Researcher: What surface does this nanobody cover on its target, an ABM domain-containing protein from Hyphomicrobiales?

Target: MQSKVIELVSFSLKPSADPGAFLSDNAAVEAFCRGQEGFVSRRLSRDDNGGWVDCVEWESMEAAQAAAKAIGKAEGVGPWLAAIDMDGLAMRHLTVQAAL

Starting nanobody: QVQLVESGGGVVQPGRSLRLSCAASGSASIFGTMGWYRQAPGKQRELVASINTLSGRTNYADSVKGRFTISRDNSKNTMYLQMNSLKPEDTAVYYCYAPEFDWFNPGSPDGETYWGQGTQVTVSS

In silico complex, binder last:
């Protein structure tokens, strides 16, 4: 039985990016995720200071890795990815130890 | 798969300019470090210029600094190499390249590299 994985990504948008457009562009990422083998769930959240967190649950690390290699080619996701300030992005993959 | 198509090569006199273009597949976006290598007859392929499409950072070979400029049009998914003050030693086949994007390492490609088919640049009298 494979351990489930949480992909936790924190970031800010580029100064030139429009948060409203970013949320509209997110629909392409939602469609991508639904099509990925091993996708479980996703929550995209924002704090009051322009910080964002994308929290994705995968059935396995292999599923997360496969999605990571595929997302750059997915239809419509380019603008969403391009809005992110990659210099400040932090990403962690955590193996689920307990769940309710 | 990403497909890369180069254009803009040709035969020019020393001191003249050329602009190379590298277009990626129509709907695909290229993220990460992409750029140009060149290979002259009997020599190994060498890096000419690169640009990180997310950060905008550029690198140039010492032999082309101040003469060549790499740029990208995000809206057209196209990369350009402006080559000014061309010299006979710039004669080579120029290849564009792009890495496979990997979200786990968005600033540093860790997958396979896609190459164009090459475009010939010849600088001679």
């Amino acid at each position: 039985m494979q351990s489930k994985v949480i992909e936790l990504v924190s970031f800010s948008l580029k100064p030139s990016a429009d948060p409203g457009a970013f949320l509209s562009d997110n629909a392409a990422v939602e469609a991508f995720c639904r099509g990925q083998e091993g996708f479980v769930s996703r929550r995209l959240s924002r704090d009051d200071n322009g910080g964002w967190v994308d929290c994705v649950e995968w059935e396995s690390m292999e599923a997360a890795q496969a999605a990571a290699k595929a997302i750059g080619k997915a239809e419509g996701v380019g603008p969403w990815l391009a809005a992110i300030d990659m210099d400040g992005l932090a990403m962690r993959h955590l193996t689920v130890q307990a769940a309710l | 798969q990403v497909q890369l198509v180069e254009s803009g090569g040709g035969v020019v006199q020393p001191g003249r300019s050329l602009r190379l273009s590298c277009a990626a597949s129509g709907s695909a976006s290229i993220f990460g470090t992409m750029g140009w290598y060149r290979q002259a007859p009997g020599k190994q392929r060498e890096l000419v210029a690169s640009i990180n499409t997310l950060s905008g950072r550029t690198n140039y070979a010492d032999s082309v600094k101040g003469r060549f400029t790499i740029s990208r049009d995000n809206s057209k998914n196209t990369m350009y190499l402006q080559m000014n003050s061309l010299k006979p030693e710039d004669t080579a086949v120029y290849y564009c390249y792009a890495p496979e994007f990997d979200w786990f390492n968005p600033g540093s490609p860790d997958g396979e590299t896609y190459w164009g088919q090459g475009t010939q640049v010849t600088v001679s009298s």

Modeller: It covers a largely hydrophobic patch of helices and neighbouring strands, bordered by charged residues. The structures and outcomes here all come from computation, without experimental testing. Numbering is sequential along each chain.

The binder's CDR3 sets Phe101 and Trp103 against target Ile71 and Leu81. Binder Arg57, Glu100 and Asp102 form salt bridges with target Asp87, Lys73 and Lys69, respectively. Each mutant is compared with the template, the best design so far.

Researcher: What do Ser29→Thr, Leu54→Phe and Phe104→Arg do to the nanobody?

Modeller: Predicted affinity is much higher, and this becomes the template. In CDR2, Phe54 keeps leucine's backbone hydrogen bond to target Lys14 and contact with Met86, and also reaches Leu81. In CDR3, Arg104 trades target Met61 and Ala64 for Met91, despite lying near the similarly charged Lys69. Thr29 in CDR1 remains peripheral.

Binder Ile30 gains a backbone hydrogen bond with target Gly72 and contact with Leu81, while binder Phe31 loses some packing and Trp103 loses its hydrogen bond to target Glu7. Better burial of target Leu81 may help, but no single replacement can be credited.

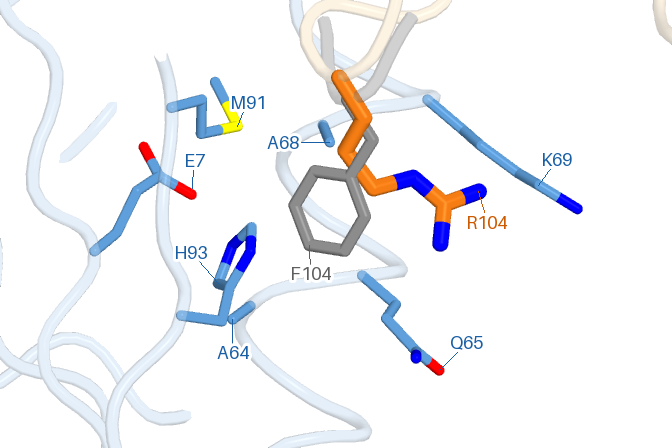
Phe104→Arg near target Gln65, Lys69 and Met91, with the old side chain gray, the new orange and target residues blue. Each close-up shows one of several predicted models, with close polar atoms joined by dashes; some don't hold up in repeat predictions, and the text doesn't count them.

Researcher: And Ile30→Met with Glu100→Asp?

Modeller: That is a far poorer predicted binder, with no reliable placement on the target. Flexible methionine may fit less well against target Gly72 and Leu81, or the shorter aspartate may struggle to reach Lys73.

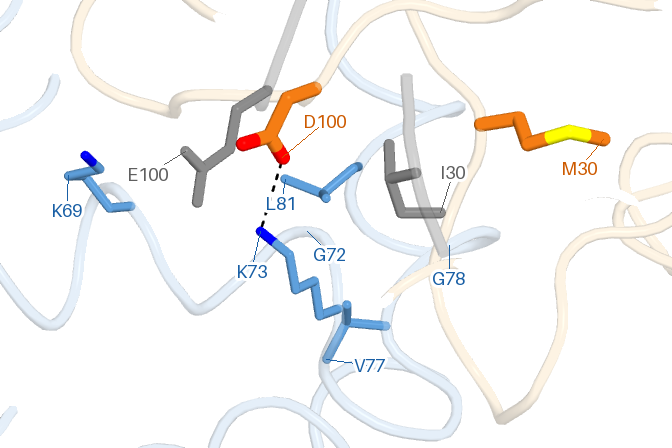
Ile30→Met and Glu100→Asp near target Gly72, Lys73 and Leu81.

Researcher: What about Thr29→Tyr, Ile30→Leu and Glu100→Gln?

Modeller: Predicted affinity is much lower, and the binding geometry is uncertain. Neutral glutamine cannot keep the salt bridge to target Lys73, though reshaping CDR1 beside Gly72 could also be responsible.

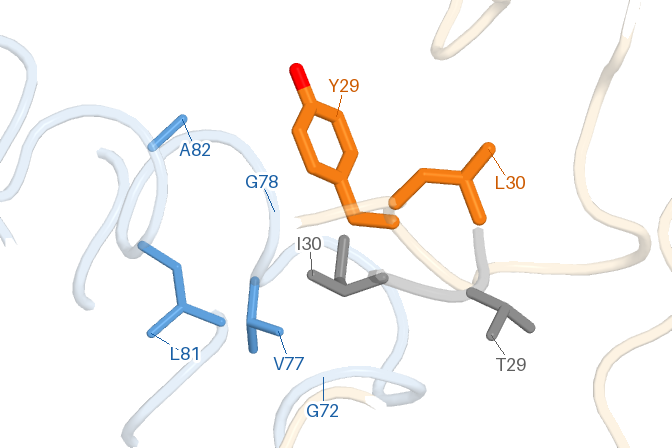
Thr29→Tyr and Ile30→Leu near target Gly72, Gly78 and Leu81.

Researcher: Phe54→Tyr with Pro106→Thr?

Modeller: This mutant is a much poorer predicted binder, without a trustworthy pose. Both original rings rest on target Met86, where added hydroxyl groups may be costly to bury.

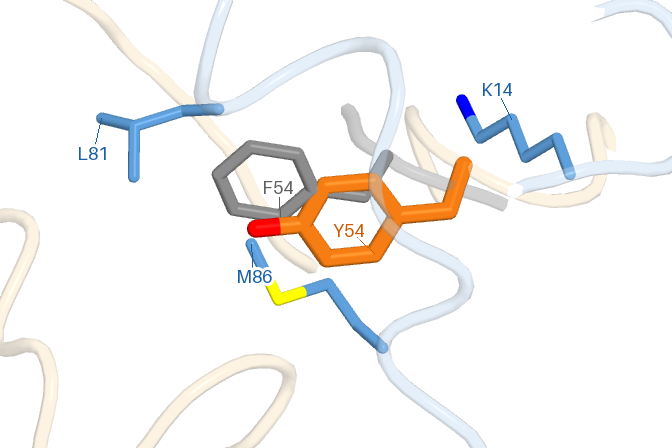
Phe54→Tyr near target Lys14, Leu81 and Met86.

Researcher: How does Ile30→Val fare?

Modeller: Predicted affinity is higher, so Val30 joins the template. It keeps the backbone hydrogen bond with target Gly72 and the packing against Gly72 and Leu81, dropping Gly78. A smaller side chain that still branches at the beta carbon may fit more easily, though the contacts alone don't explain the gain.

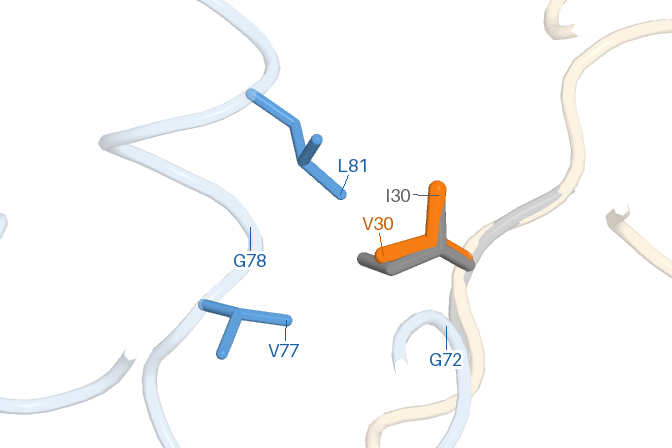
Ile30→Val near target Gly72, Gly78 and Leu81.

Researcher: Phe54→Ile and Phe101→Ile?

Modeller: Together they make a far poorer predicted binder that cannot be placed reliably. Both phenylalanines lie against target Leu81, and isoleucine, although hydrophobic, may lack the reach and flat face to substitute.

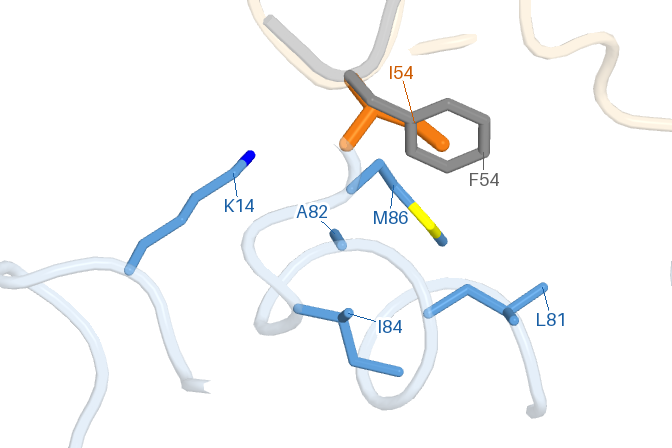
Phe54→Ile, overlaid on the template's pose, near target Leu81 and Met86.

Researcher: What does Pro106→Ala do?

Modeller: Predicted affinity is much lower from this replacement alone, and no dependable pose emerges. Proline touches target Met86 and restricts the backbone, so it probably helps hold CDR3 in shape.

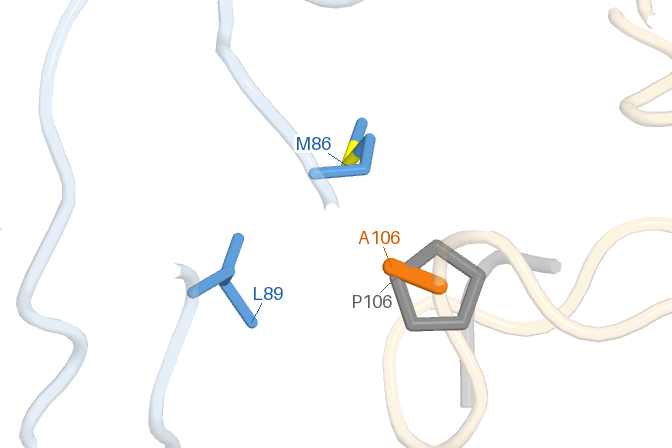
Pro106→Ala near target Met86 and Leu89.

Researcher: And Phe101→Leu with Tyr114→Phe?

Modeller: The pair gives a much poorer predicted binder, with unresolved contacts. Phe101 covers target Ile71, Gly72 and Leu81, whereas Tyr114 in CDR3 only grazes target Lys73. That makes the lost ring at 101 the likelier cause.

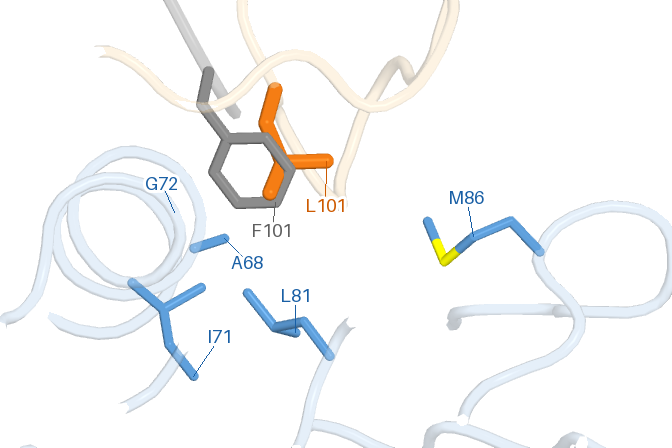
Phe101→Leu near target Ile71, Gly72 and Leu81.

Researcher: Ala28→Ile, Phe101→Tyr and Trp103→Arg?

Modeller: Predicted affinity is far lower, with no convincing placement. Trp103 nestles among target Ile71, Trp80, Leu81, Met86, Leu89 and Met91, probably a poor home for arginine's charge. The hydroxyl at binder position 101 or extra bulk at 28, on CDR1's edge, may contribute.

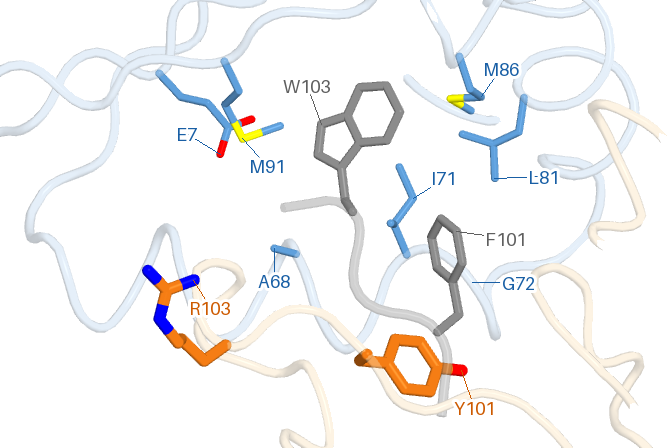
Trp103→Arg and Phe101→Tyr, overlaid on the template's pose, near target Ile71, Leu81 and Met91.

Researcher: How about Ala28→Asn with Val30→Leu?

Modeller: It is a much poorer predicted binder whose pose is uncertain. Leucine branches farther from the backbone than valine and might disturb the hydrogen bond with target Gly72, but asparagine's effect cannot be separated.

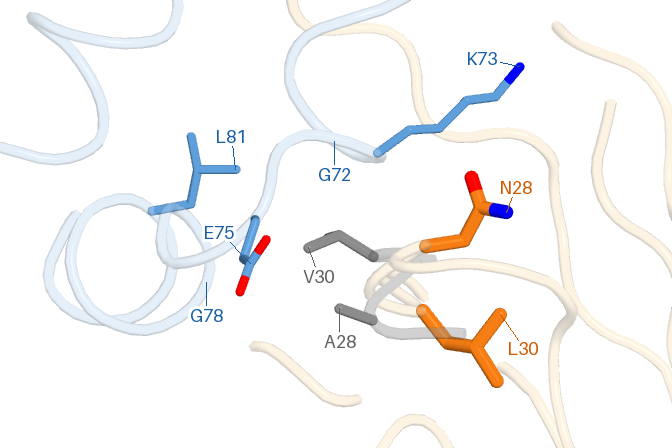
Val30→Leu and Ala28→Asn near target Gly72, Glu75 and Leu81.

Researcher: Thr29→Ala and Pro106→Phe?

Modeller: Predicted affinity is much lower. Ala29 brushes target Gly72 and Lys73 as threonine does, and Phe106 keeps target Met86 while adding Leu89. These contacts don't account for the drop; losing proline's rigidity might.

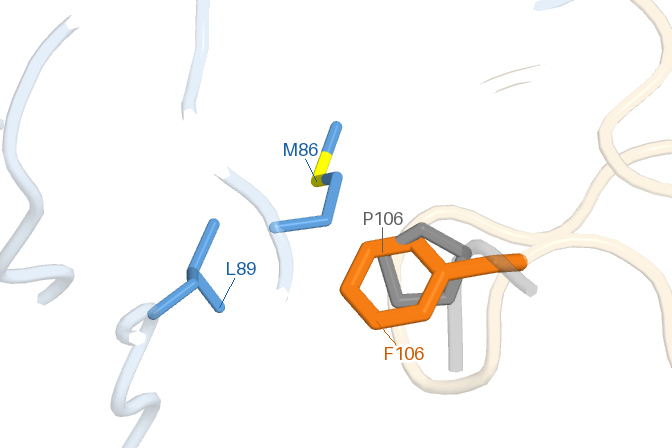
Pro106→Phe near target Met86 and Leu89.

Researcher: What happens with Phe101→Leu and Arg104→Tyr?

Modeller: The result is a far poorer predicted binder, lacking a reliable pose. Leucine may cover target Ile71 and Leu81 less well than phenylalanine. Whether tyrosine can take over arginine's packing against target Gln65 and His93 is unclear.

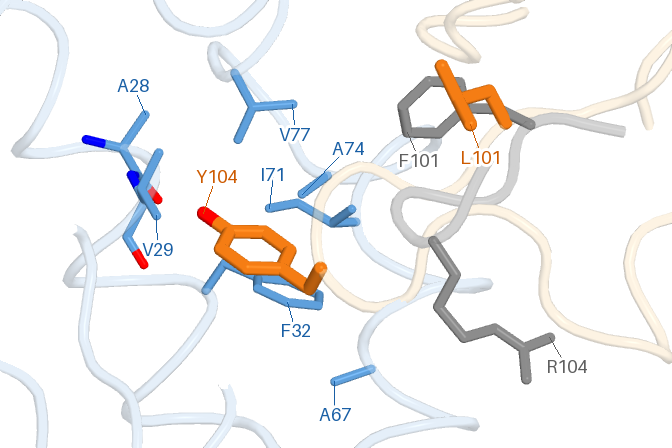
Arg104→Tyr and Phe101→Leu, overlaid on the template's pose, with target Phe32, Ala67 and Ile71.

Researcher: Phe54→Ile with Trp103→Gly?

Modeller: Predicted affinity is far lower, and the new contacts cannot be assigned. Glycine would leave tryptophan's hydrophobic site empty and loosen CDR3, while isoleucine removes another ring from target Leu81 and Met86.

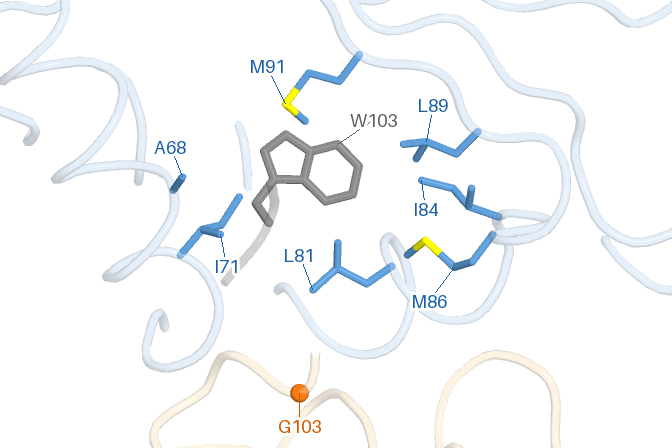
Trp103→Gly, overlaid on the template's pose, near target Ile71, Leu81 and Met86.

Researcher: And Arg57→Phe with Arg104→Phe?

Modeller: Predicted affinity is about the same, so the template stays. Position 57 in CDR2 loses its salt bridge to target Asp87, and binder Trp103 loses contact with target Ile71. Phe104 regains target Met61 and Ala64 and removes a positive charge near Lys69. Gains and losses may cancel, or each may be small.

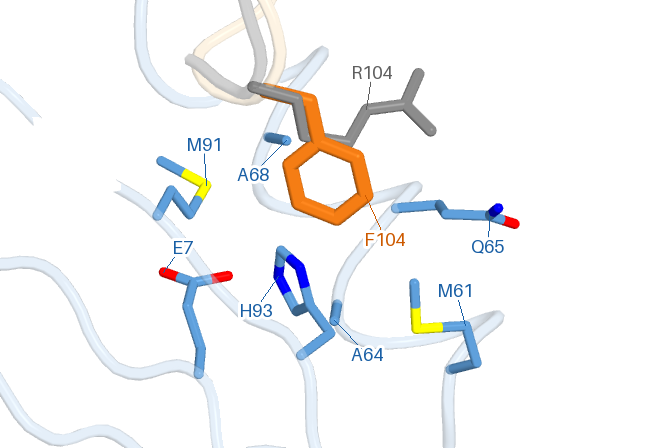
Arg104→Phe near target Met61, Ala64 and His93.

Researcher: Arg57→Thr and Arg104→Pro?

Modeller: This is a much poorer predicted binder. The bridge to target Asp87 goes, and Pro104 leaves target Gln65, Ala68 and His93, touching Leu89 and Met91. Binder Trp103 loses target Val9, Trp80 and Met91, although binder Asp102 gains a salt bridge to target Lys69. Proline here plausibly bends the loop and unseats the tryptophan.

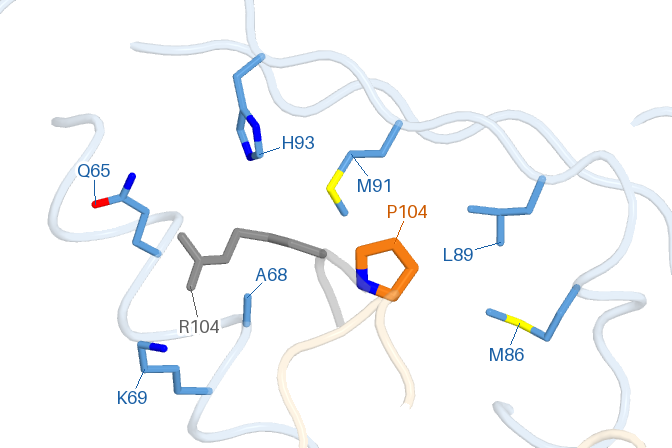
Arg104→Pro near target Gln65, Leu89 and Met91.

Researcher: What about Ala28→Thr with Ser55→Thr?

Modeller: They give a better predicted binder, and both enter the template. Thr28 adds a light touch on target Ala74 to those on Gly72 and Glu75. Thr55 in CDR2 skims target Asp87, as serine does. Such faint contacts leave the improvement largely unexplained.

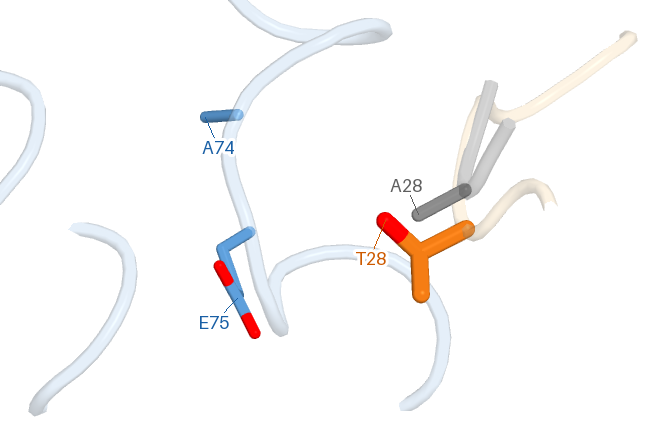
Ala28→Thr near target Ala74 and Glu75.

Researcher: Asn52→His, Gly107→Phe and Tyr114→Asp?

Modeller: Predicted affinity is much lower, with no credible pose. Asn52 in CDR2 and Gly107 in CDR3 make no consistent target contact, and Tyr114 hardly reaches target Lys73, so the cause may lie in the nanobody's own loop structure.

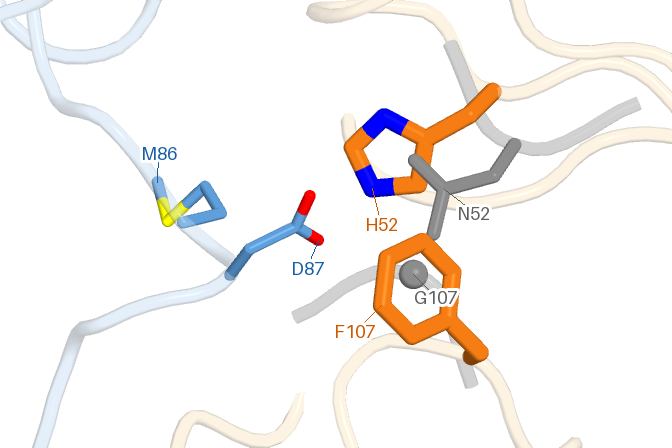
Asn52→His and Gly107→Phe near target Met86 and Asp87.

Researcher: Which design is best overall?

Modeller: The one carrying Ala28→Thr, Ser29→Thr, Ile30→Val, Leu54→Phe, Ser55→Thr and Phe104→Arg. Its predicted affinity is much higher than the starting nanobody's, and its interface is modelled with moderate confidence.

Its sequence: QVQLVESGGGVVQPGRSLRLSCAASGSTTVFGTMGWYRQAPGKQRELVASINTFTGRTNYADSVKGRFTISRDNSKNTMYLQMNSLKPEDTAVYYCYAPEFDWRNPGSPDGETYWGQGTQVTVSS

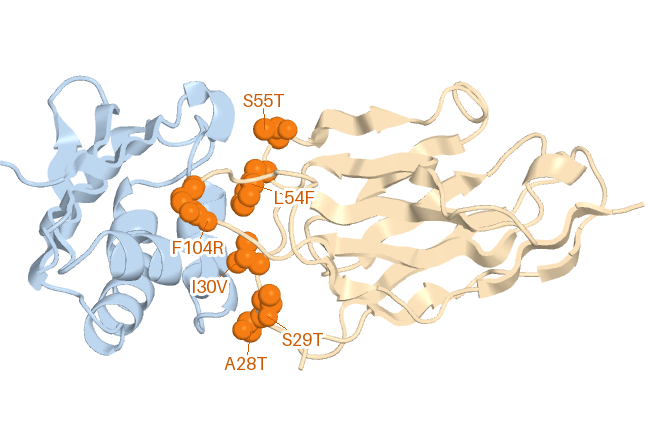
The final complex, with the target pale blue, the binder pale orange and side chains that differ from the start as orange spheres.

Researcher: So what does this target want from a binder?

Modeller: The predictions favor aromatic binder residues, Phe54, Phe101 and Trp103, over the hydrophobic patch around target Ile71, Leu81 and Met86. They also favor compact, beta-branched valine at binder position 30, its backbone bonded to target Gly72, and proline at binder position 106. Only those two preferences rest on single replacements.

At the rim, the best design pairs binder Glu100 with target Lys73 and binder Arg57 with target Asp87, though the latter bridge can be lost when phenylalanine occupies both 57 and 104. In the binder, the predictions argue against replacing Pro106 and, less directly, against leucine or methionine at 30, shortening or neutralizing Glu100, proline at 104, and removing the central aromatic rings or making them more polar.